Editing a nanobody against a Pseudonocardia ArsR family regulator

The starting design is a nanobody that lies across helices, strands and loops of its target, a DNA-binding ArsR family transcriptional regulator from Pseudonocardia, using all three CDR loops and part of its framework.

Target sequence: MSHPRQVVGWAAWFAVLGDPSRLMLLVLIARDGPISVSDLAAASGLKATTVSHSLRLLRVHDMVRTARDGHTVLYRSAPHPVTDLLDRVLTPAGPAHEDAAPR

Starting nanobody: QVQLVESGGGLVQAGGSLRLSCAASGFIGYLLRVYWYRQAPGKEREWVAAIRSRTGITRYADSVKGRFTISRDNAKNTVYLQMNSLKPEDTAVYYCNVDELGGDLTINDYWGQGTQVTVSA

The two are predicted to dock like this:
């Protein structure tokens, strides 16, 4: 970590996550995505409009992307260093999955 | 170098079954997230199923729940989509999509060329 511009970029990304609602949503998407706004609202306890607004911000920062199921828009993790970090830190490895015999 | 190859598509009567495979090769890192999508002619691509590599947690689009099952074989670096009780509306080109964590800790996003599934009435 010898590049000050990289540190500023990471700080900006972590500032986006410094809001508990946005962090909760990103964690839920990382765990349960692709997932709809209504299901995120139910899981987070936030109003659907608050969820939609927070998702727009996460999408602007390339942390989430959309997928379709018919007419329903769903949200999934985008390829991003922050989403990879969250996968490693906040979603523990599944021992049954890792220990399952490969087929 | 990096390749995803879908296979197992074909023509099947309504009510039949197919198993699709997505074989991943040339990856340096490990697969983070694997998705199946499909696209019918003249329609937008839609998500079908997902599996998280680390936890094995699976998710399905409402239109396929109870009929399709995603699974993986870590030893072969291959993901499967078992499709049962097929309907004509399942007719589409099916694609796999894979996130990979590269050796330089970048996340890469890859798509296969697709495999055709046709379900006749």
């Amino acid at each position: 970590m010898s590049h000050p511009r990289q540190v500023v970029g990471w700080a900006a990304w972590f500032a986006v996550l410094g809001d508990p609602s946005r962090l909760m949503l990103l964690v839920l998407i990382a765990r349960d995505g692709p997932i709809s706004v209504s299901d995120l609202a139910a899981a987070s306890g936030l109003k659907a409009t608050t969820v939609s607004h927070s998702l727009r911000l996460l999408r602007v920062h390339d942390m989430v992307r959309t997928a379709r199921d018919g007419h329903t828009v769903l949200y999934r993790s985008a390829p991003h260093p922050v989403t990879d970090l969250l996968d490693r830190v906040l979603t523990p490895a599944g021992p049954a999955h890792e220990d399952a015999a490969p087929r | 170098q990096v390749q995803l190859v879908e296979s197992g598509g074909g023509l099947v009567q309504a009510g039949g079954s197919l198993r699709l495979s997505c074989a991943a090769s040339g990856f340096i890192g490990y697969l983070l997230r694997v998705y199946w999508y499909r696209q019918a002619p003249g329609k937008e691509r839609e998500w079908v199923a997902a599996i998280r590599s680390r936890t094995g947690i699976t998710r399905y689009a409402d239109s396929v729940k109870g009929r399709f099952t995603i699974s993986r074989d870590n030893a072969k670096n291959t993901v499967y989509l078992q499709m049962n009780s097929l309907k004509p509306e399942d007719t589409a080109v099916y694609y796999c999509n894979v996130d990979e964590l590269g050796g330089d800790l970048t996340i890469n996003d890859y798509w296969g060329q697709g495999t055709q599934v046709t379900v006749s009435a």

Numbering runs sequentially along each chain, not by an antibody scheme, and residues belong to the binder unless marked as the target's. The structures and outcomes described here all come from computational prediction, and none has been measured.

Framework W47 rests on target P34, A67 and L74, while E44 pairs with target R68. In CDR1, L32 and R33 meet target D84 and D87 on a helix. CDR2 hydrogen-bonds to the backbone of target A30 and D32, and CDR3 covers target P79 and forms salt bridges with target R65 and R76.

1. Q: What does R52G, in CDR2, do? A: Predicted binding is much weaker. The arginine hydrogen-bonds to the backbone of target A30, and with glycine the nanobody cannot be placed reliably. Glycine removes bulk and loosens the loop as well, so the lost bond need not be the cause. The starting design stays.

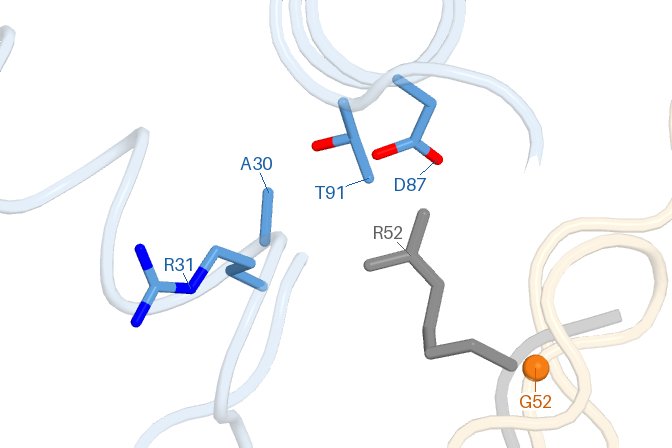
R52G, laid onto the earlier pose, near target A30, R31, D87 and T91, with the old side chain gray, the new residue orange and the target's residues blue. Here and below, any dashes link polar atoms that lie close in one sampled model; the text goes by what most predictions agree on, which may be fewer bonds.

2. Q: How do R52K and R54Y fare together in CDR2? A: The pair is predicted to be deleterious and is dropped. Beforehand, R52 bonds to the target backbone and R54 only brushes target D87, R88, T91 and G94. The variant's pose is too uncertain to show new contacts, and neither edit can be singled out.

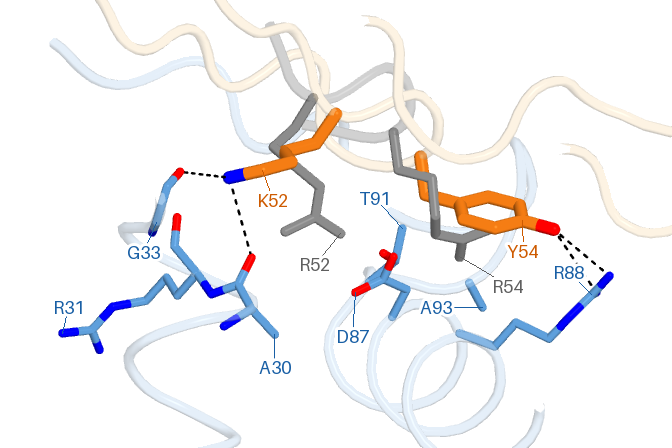
R52K and R54Y, with target A30, R31, D87, R88 and T91.

3. Q: What follows from I57R, also in CDR2? A: Predicted binding is stronger. Isoleucine hardly reaches target R31, whereas arginine hydrogen-bonds to that residue's backbone and forms a salt bridge with target D32. A long, positive side chain seems to suit this acidic helix end. Elsewhere, R59 gains a bond to the backbone of target P34, and Y30 loses one to target R88. I57R is carried forward.

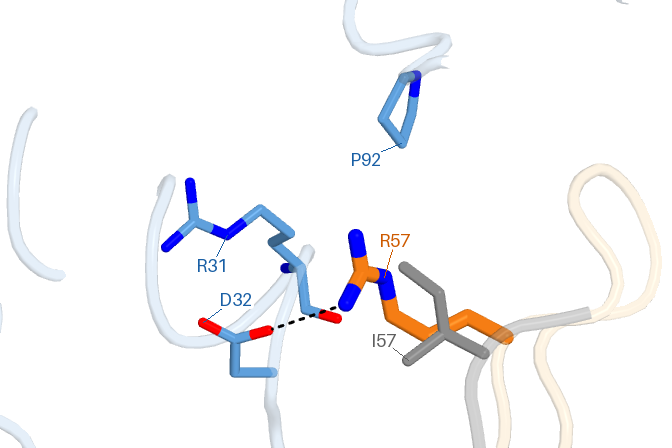
I57R, with target R31, D32 and P92.

4. Q: Suppose CDR1 takes L31P and R33F? A: Predicted binding is far weaker than for the best design so far, and no dependable pose emerges. L31 has no lasting contact, but R33 lies against target S77, hydrogen-bonds to target A78 and T83, and pairs with target D87. Phenylalanine cannot supply those polar bonds, and proline may distort the loop. Either could be responsible, and neither is kept.

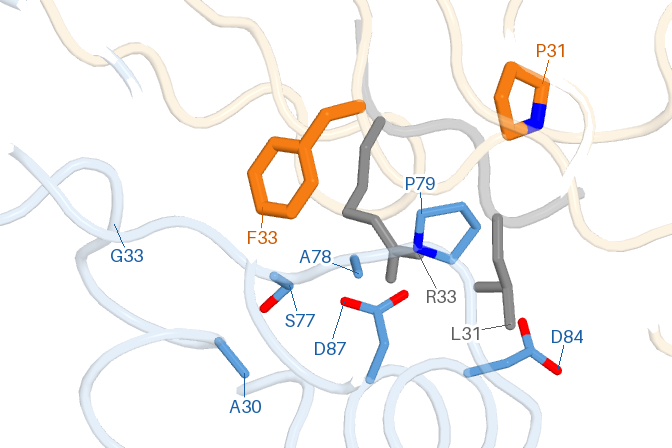
L31P and R33F, with target S77, A78, P79, D84 and D87.

5. Q: What about I107G, in CDR3? A: This edit is predicted to be beneficial and is kept. Isoleucine sits against target P79, H80, P81 and D84, while glycine only grazes the first two. Those losses do not explain a gain. The loop may settle differently, since L101 now reaches target P81; in CDR2, R52 also adds a bond to the backbone of target G33.

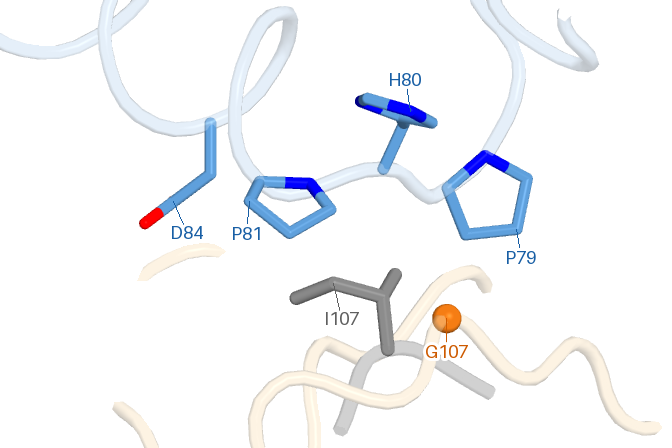
I107G, with target P79, H80, P81 and D84.

6. Q: How does the CDR3 charge reversal E100K turn out? A: It is predicted to be strongly deleterious, so E100 stays. Glutamate only skims target P79, and lysine finds no stable partner, so direct contacts explain little. The effect may be indirect, because R33 loses its hydrogen bond to target A78 and Y35 loses its bond to target R76.

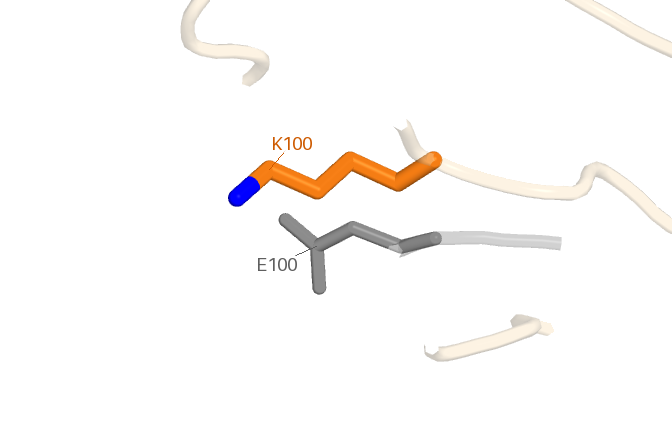
E100K, with no target residue near enough to draw.

7. Q: Does D109E, in CDR3, change anything? A: Predicted binding is about the same. Both acids form a salt bridge with target R65, and the extra methylene brings no evident advantage in this setting. The best design so far keeps D109.

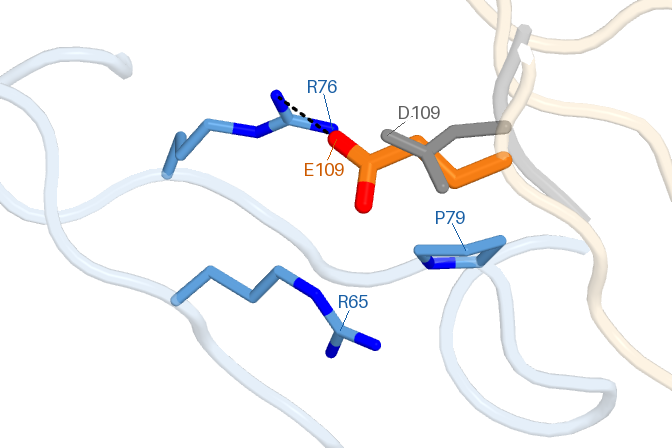
D109E, with target R65, R76 and P79.

8. Q: And T55S, in CDR2? A: The edit is predicted to be neutral and is not adopted. Serine rests against target T91 as threonine does, which suggests that threonine's methyl group adds little here.

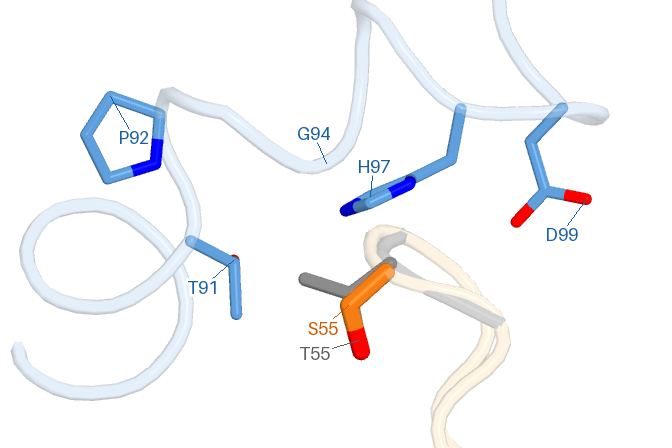
T55S, with target T91, P92, G94 and H97.

9. Q: What happens when CDR3 takes D99L along with D109E? A: Predicted binding is essentially unchanged, and the pair is set aside. Leucine gives up the salt bridge from binder D99 to target R76 and lies against target A78 and P79. E109 now pairs with both target R65 and R76, so the longer acid may cover for the missing one. R33 also trades hydrogen-bond partners.

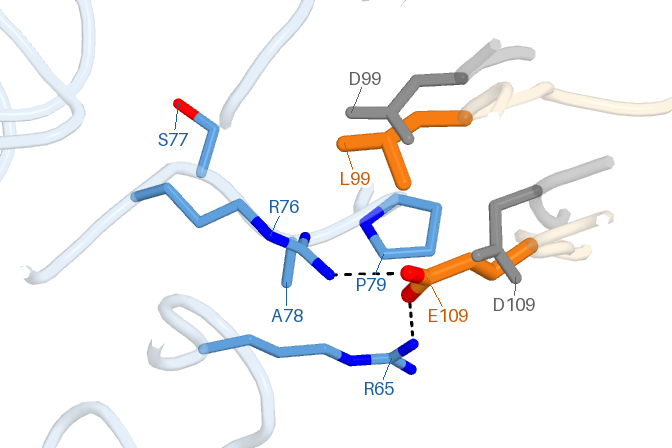
D99L and D109E, with target R65, R76, A78 and P79.

10. Q: What is the effect of L31F, in CDR1? A: It is predicted to be neutral. Neither leucine nor phenylalanine keeps in contact with the target, so the ring apparently has nothing to act on. L31 remains.

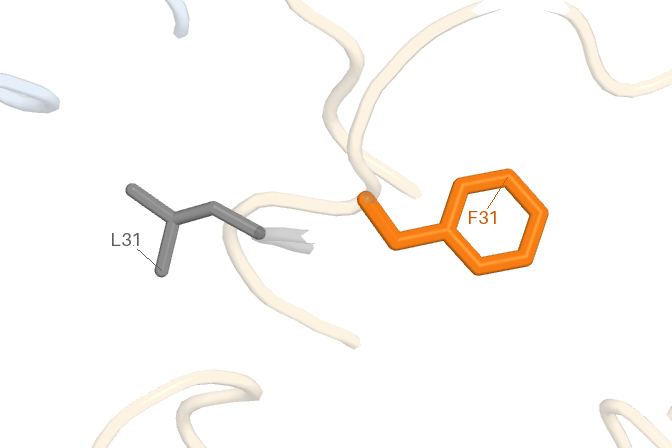
L31F, with the old binder laid onto the new pose and no target residue near enough to draw.

11. Q: How does R52K in CDR2 combine with D99W in CDR3? A: Predicted binding is much weaker, and both edits are discarded. In the best design so far, R52 bonds to the backbone of target I29, A30 and G33, and binder D99 pairs with target R76. Lysine offers fewer hydrogen-bond donors, and tryptophan puts bulk where a charge was. Without a trustworthy pose, either explanation is conjecture.

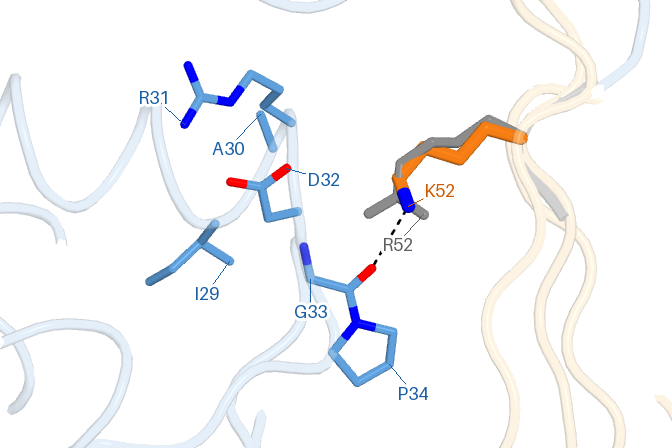
R52K, with target I29 through P34.

12. Q: What do G107V and D109E do together in CDR3? A: They are predicted to be beneficial, and both are carried forward. Valine settles against target P79 and H80, which glycine scarcely reaches, and E109 keeps the bridge to target R65 while adding contact with target P79. The pose shifts, with R54 gaining a salt bridge to target D84 and L101 leaving target P81. A closer fit around target P79 may be the reason, though this variant cannot divide the credit.

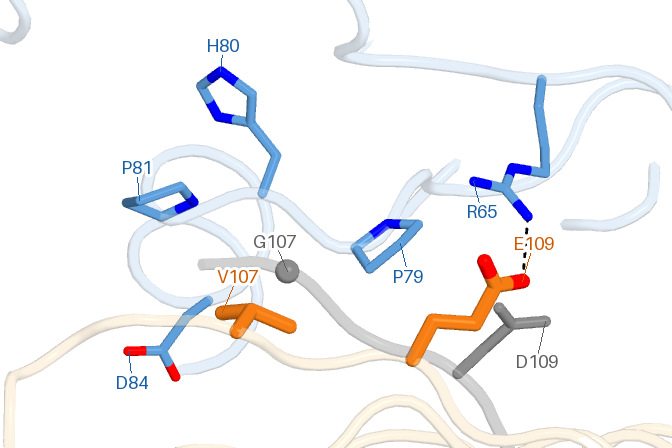
G107V and D109E, with target R65, P79, H80, P81 and D84.

13. Q: What if E109D restores the aspartate while V107 stays? A: Predicted binding is weaker, so E109 is retained. Aspartate still pairs with target R65 but does not reach target P79, and R54 loses its contacts with target D84 and D87. Since the two acids perform alike alongside G107, the value of glutamate's length appears to depend on the surrounding loop and pose.

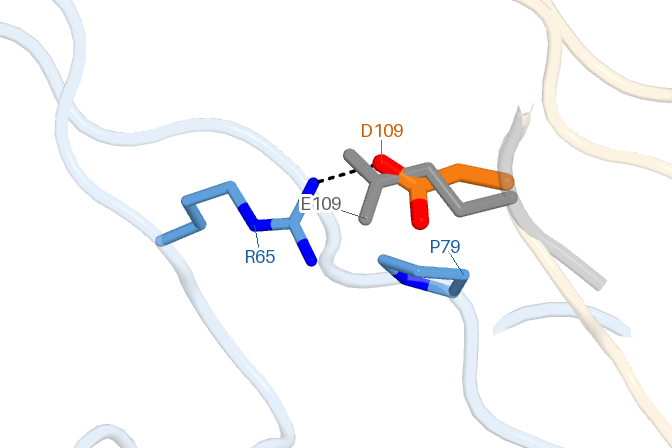
E109D, with target R65 and P79.

14. Q: Where does L105G, in CDR3, lead? A: Predicted binding is stronger, and this variant becomes the best design so far. Leucine and glycine both make only glancing contact with target P81, so the site itself offers no explanation. Farther away, R52 gains contact with target D87 and T55 with target L90. Perhaps a more flexible CDR3 lets CDR2 sit closer.

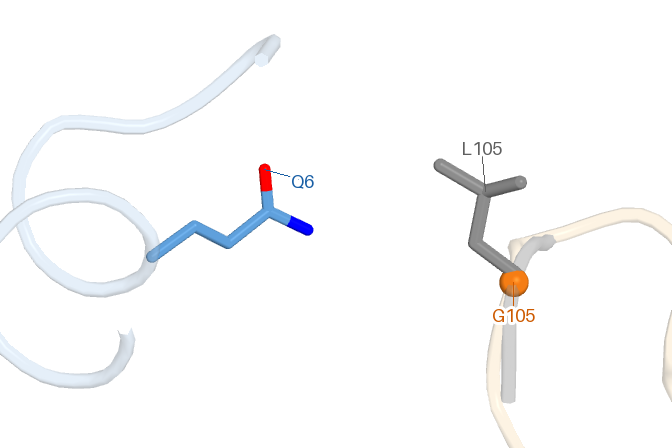
L105G, with target Q6.

15. Q: How about L101N with G105I, both in CDR3? A: The combination is predicted to be deleterious and is dropped. Asparagine swaps leucine's packing against target D84 for a hydrogen bond, and isoleucine reaches target Q6 and W10. Meanwhile, Y30 loses target A101 and P102, and R52 its packing against target D87. The new contacts seem not to repay the lost ones, though either edit could be at fault.

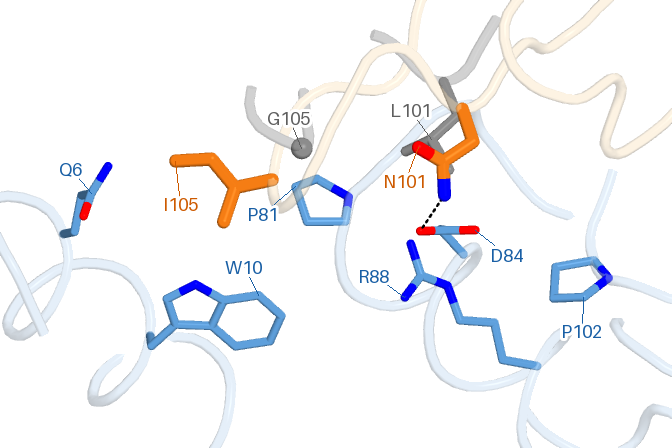
L101N and G105I, with target Q6, W10, P81 and D84.

16. Q: What does R52F do in CDR2? A: It is predicted to be neutral, and R52 stays. Arginine here hydrogen-bonds to target I29, A30 and S77 and pairs with target D87, while phenylalanine merely brushes target G33 and P34. R33 gains a bond to the backbone of target T83, but the contacts do not really explain this tolerance. Set beside R52G, tried on an earlier design, it hints that bulk or loop shape matters more than charge.

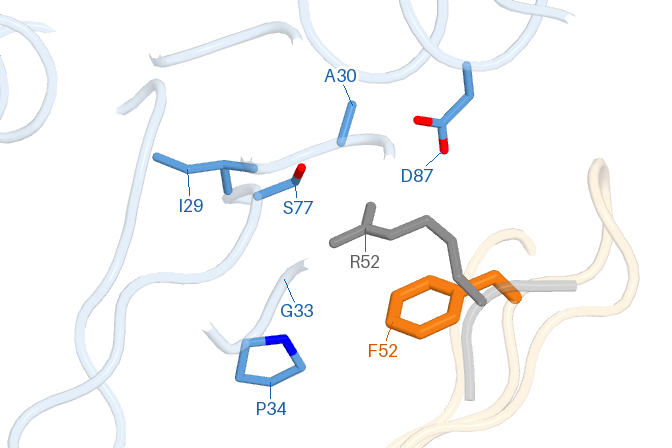
R52F, with target I29, A30, G33, P34, S77 and D87.

17. Q: And the same swap nearby, R54F? A: Predicted binding is weaker, so R54 is kept. Both side chains lie against target D87 and R88, but the variant lacks the salt bridge to target D84, the contact with target A101 and the backbone hydrogen bond to target H97. These probably outweigh any relief from removing a positive charge beside target R88.

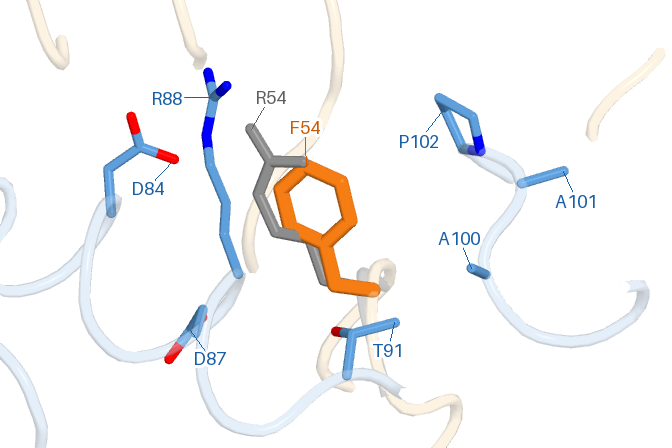
R54F, with target D84, D87, R88 and A101.

18. Q: What comes of L32Q, in CDR1? A: The edit is predicted to be strongly deleterious and is not kept. Leucine presses against target D84, whereas glutamine hardly meets target D84 or D87. Y30 also loses target A101 and P102, and R52 its packing against target D87. Even beside acidic residues, a snug nonpolar side chain may serve better than a polar one, perhaps by holding its neighbours in place.

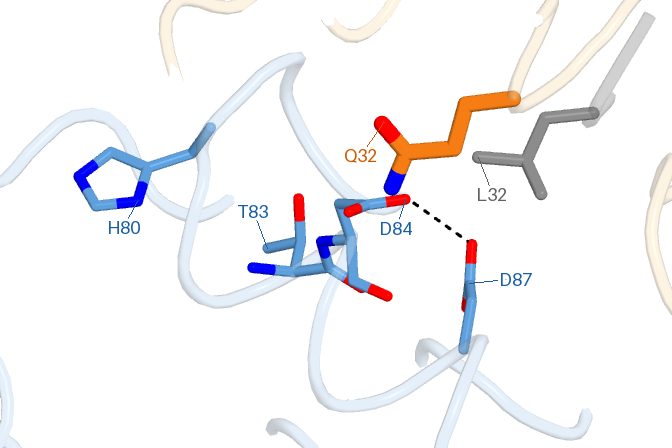
L32Q, with target H80, T83, D84 and D87.

The best design overall is variant 14, which differs from the start by I57R, L105G, I107V and D109E. Its predicted binding is much stronger than the starting design's, and its interface is modelled with confidence.

Final nanobody: QVQLVESGGGLVQAGGSLRLSCAASGFIGYLLRVYWYRQAPGKEREWVAAIRSRTGRTRYADSVKGRFTISRDNAKNTVYLQMNSLKPEDTAVYYCNVDELGGDGTVNEYWGQGTQVTVSA

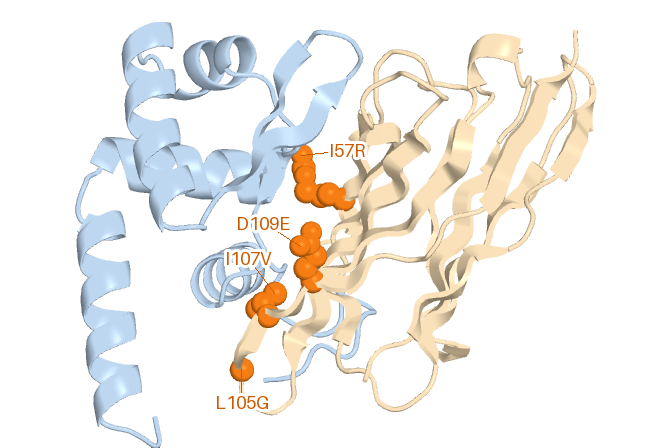
The whole final complex, with the target pale blue, the binder pale orange and the side chains that differ from the start as orange spheres.

What, then, does this target want from a binder? The predictions favor arginines facing its acidic helix residues: R57 at target D32, R54 at target D84 and probably R33 at target D87, although R33 is never edited alone. They favor acids facing target R65 and R76, supplied by binder E109 and D99, with glutamate preferred at 109 when V107 lies against target P79 and H80. They also favor nonpolar L32 against target D84, and glycine over leucine at 105. W47, Y35 and Y37 hold the target's strands in the model, but no variant tests them.

The edits to avoid, by these predictions, are glycine at 52, glutamine at 32, phenylalanine at 54 and lysine at 100. Phenylalanine at 31 or 52 and serine at 55 are tolerated without gain. Contacts alone are an incomplete guide, since the well-connected R52 can be exchanged for a ring with little predicted effect, while reversing the charge of the outlying E100 costs a great deal of predicted binding.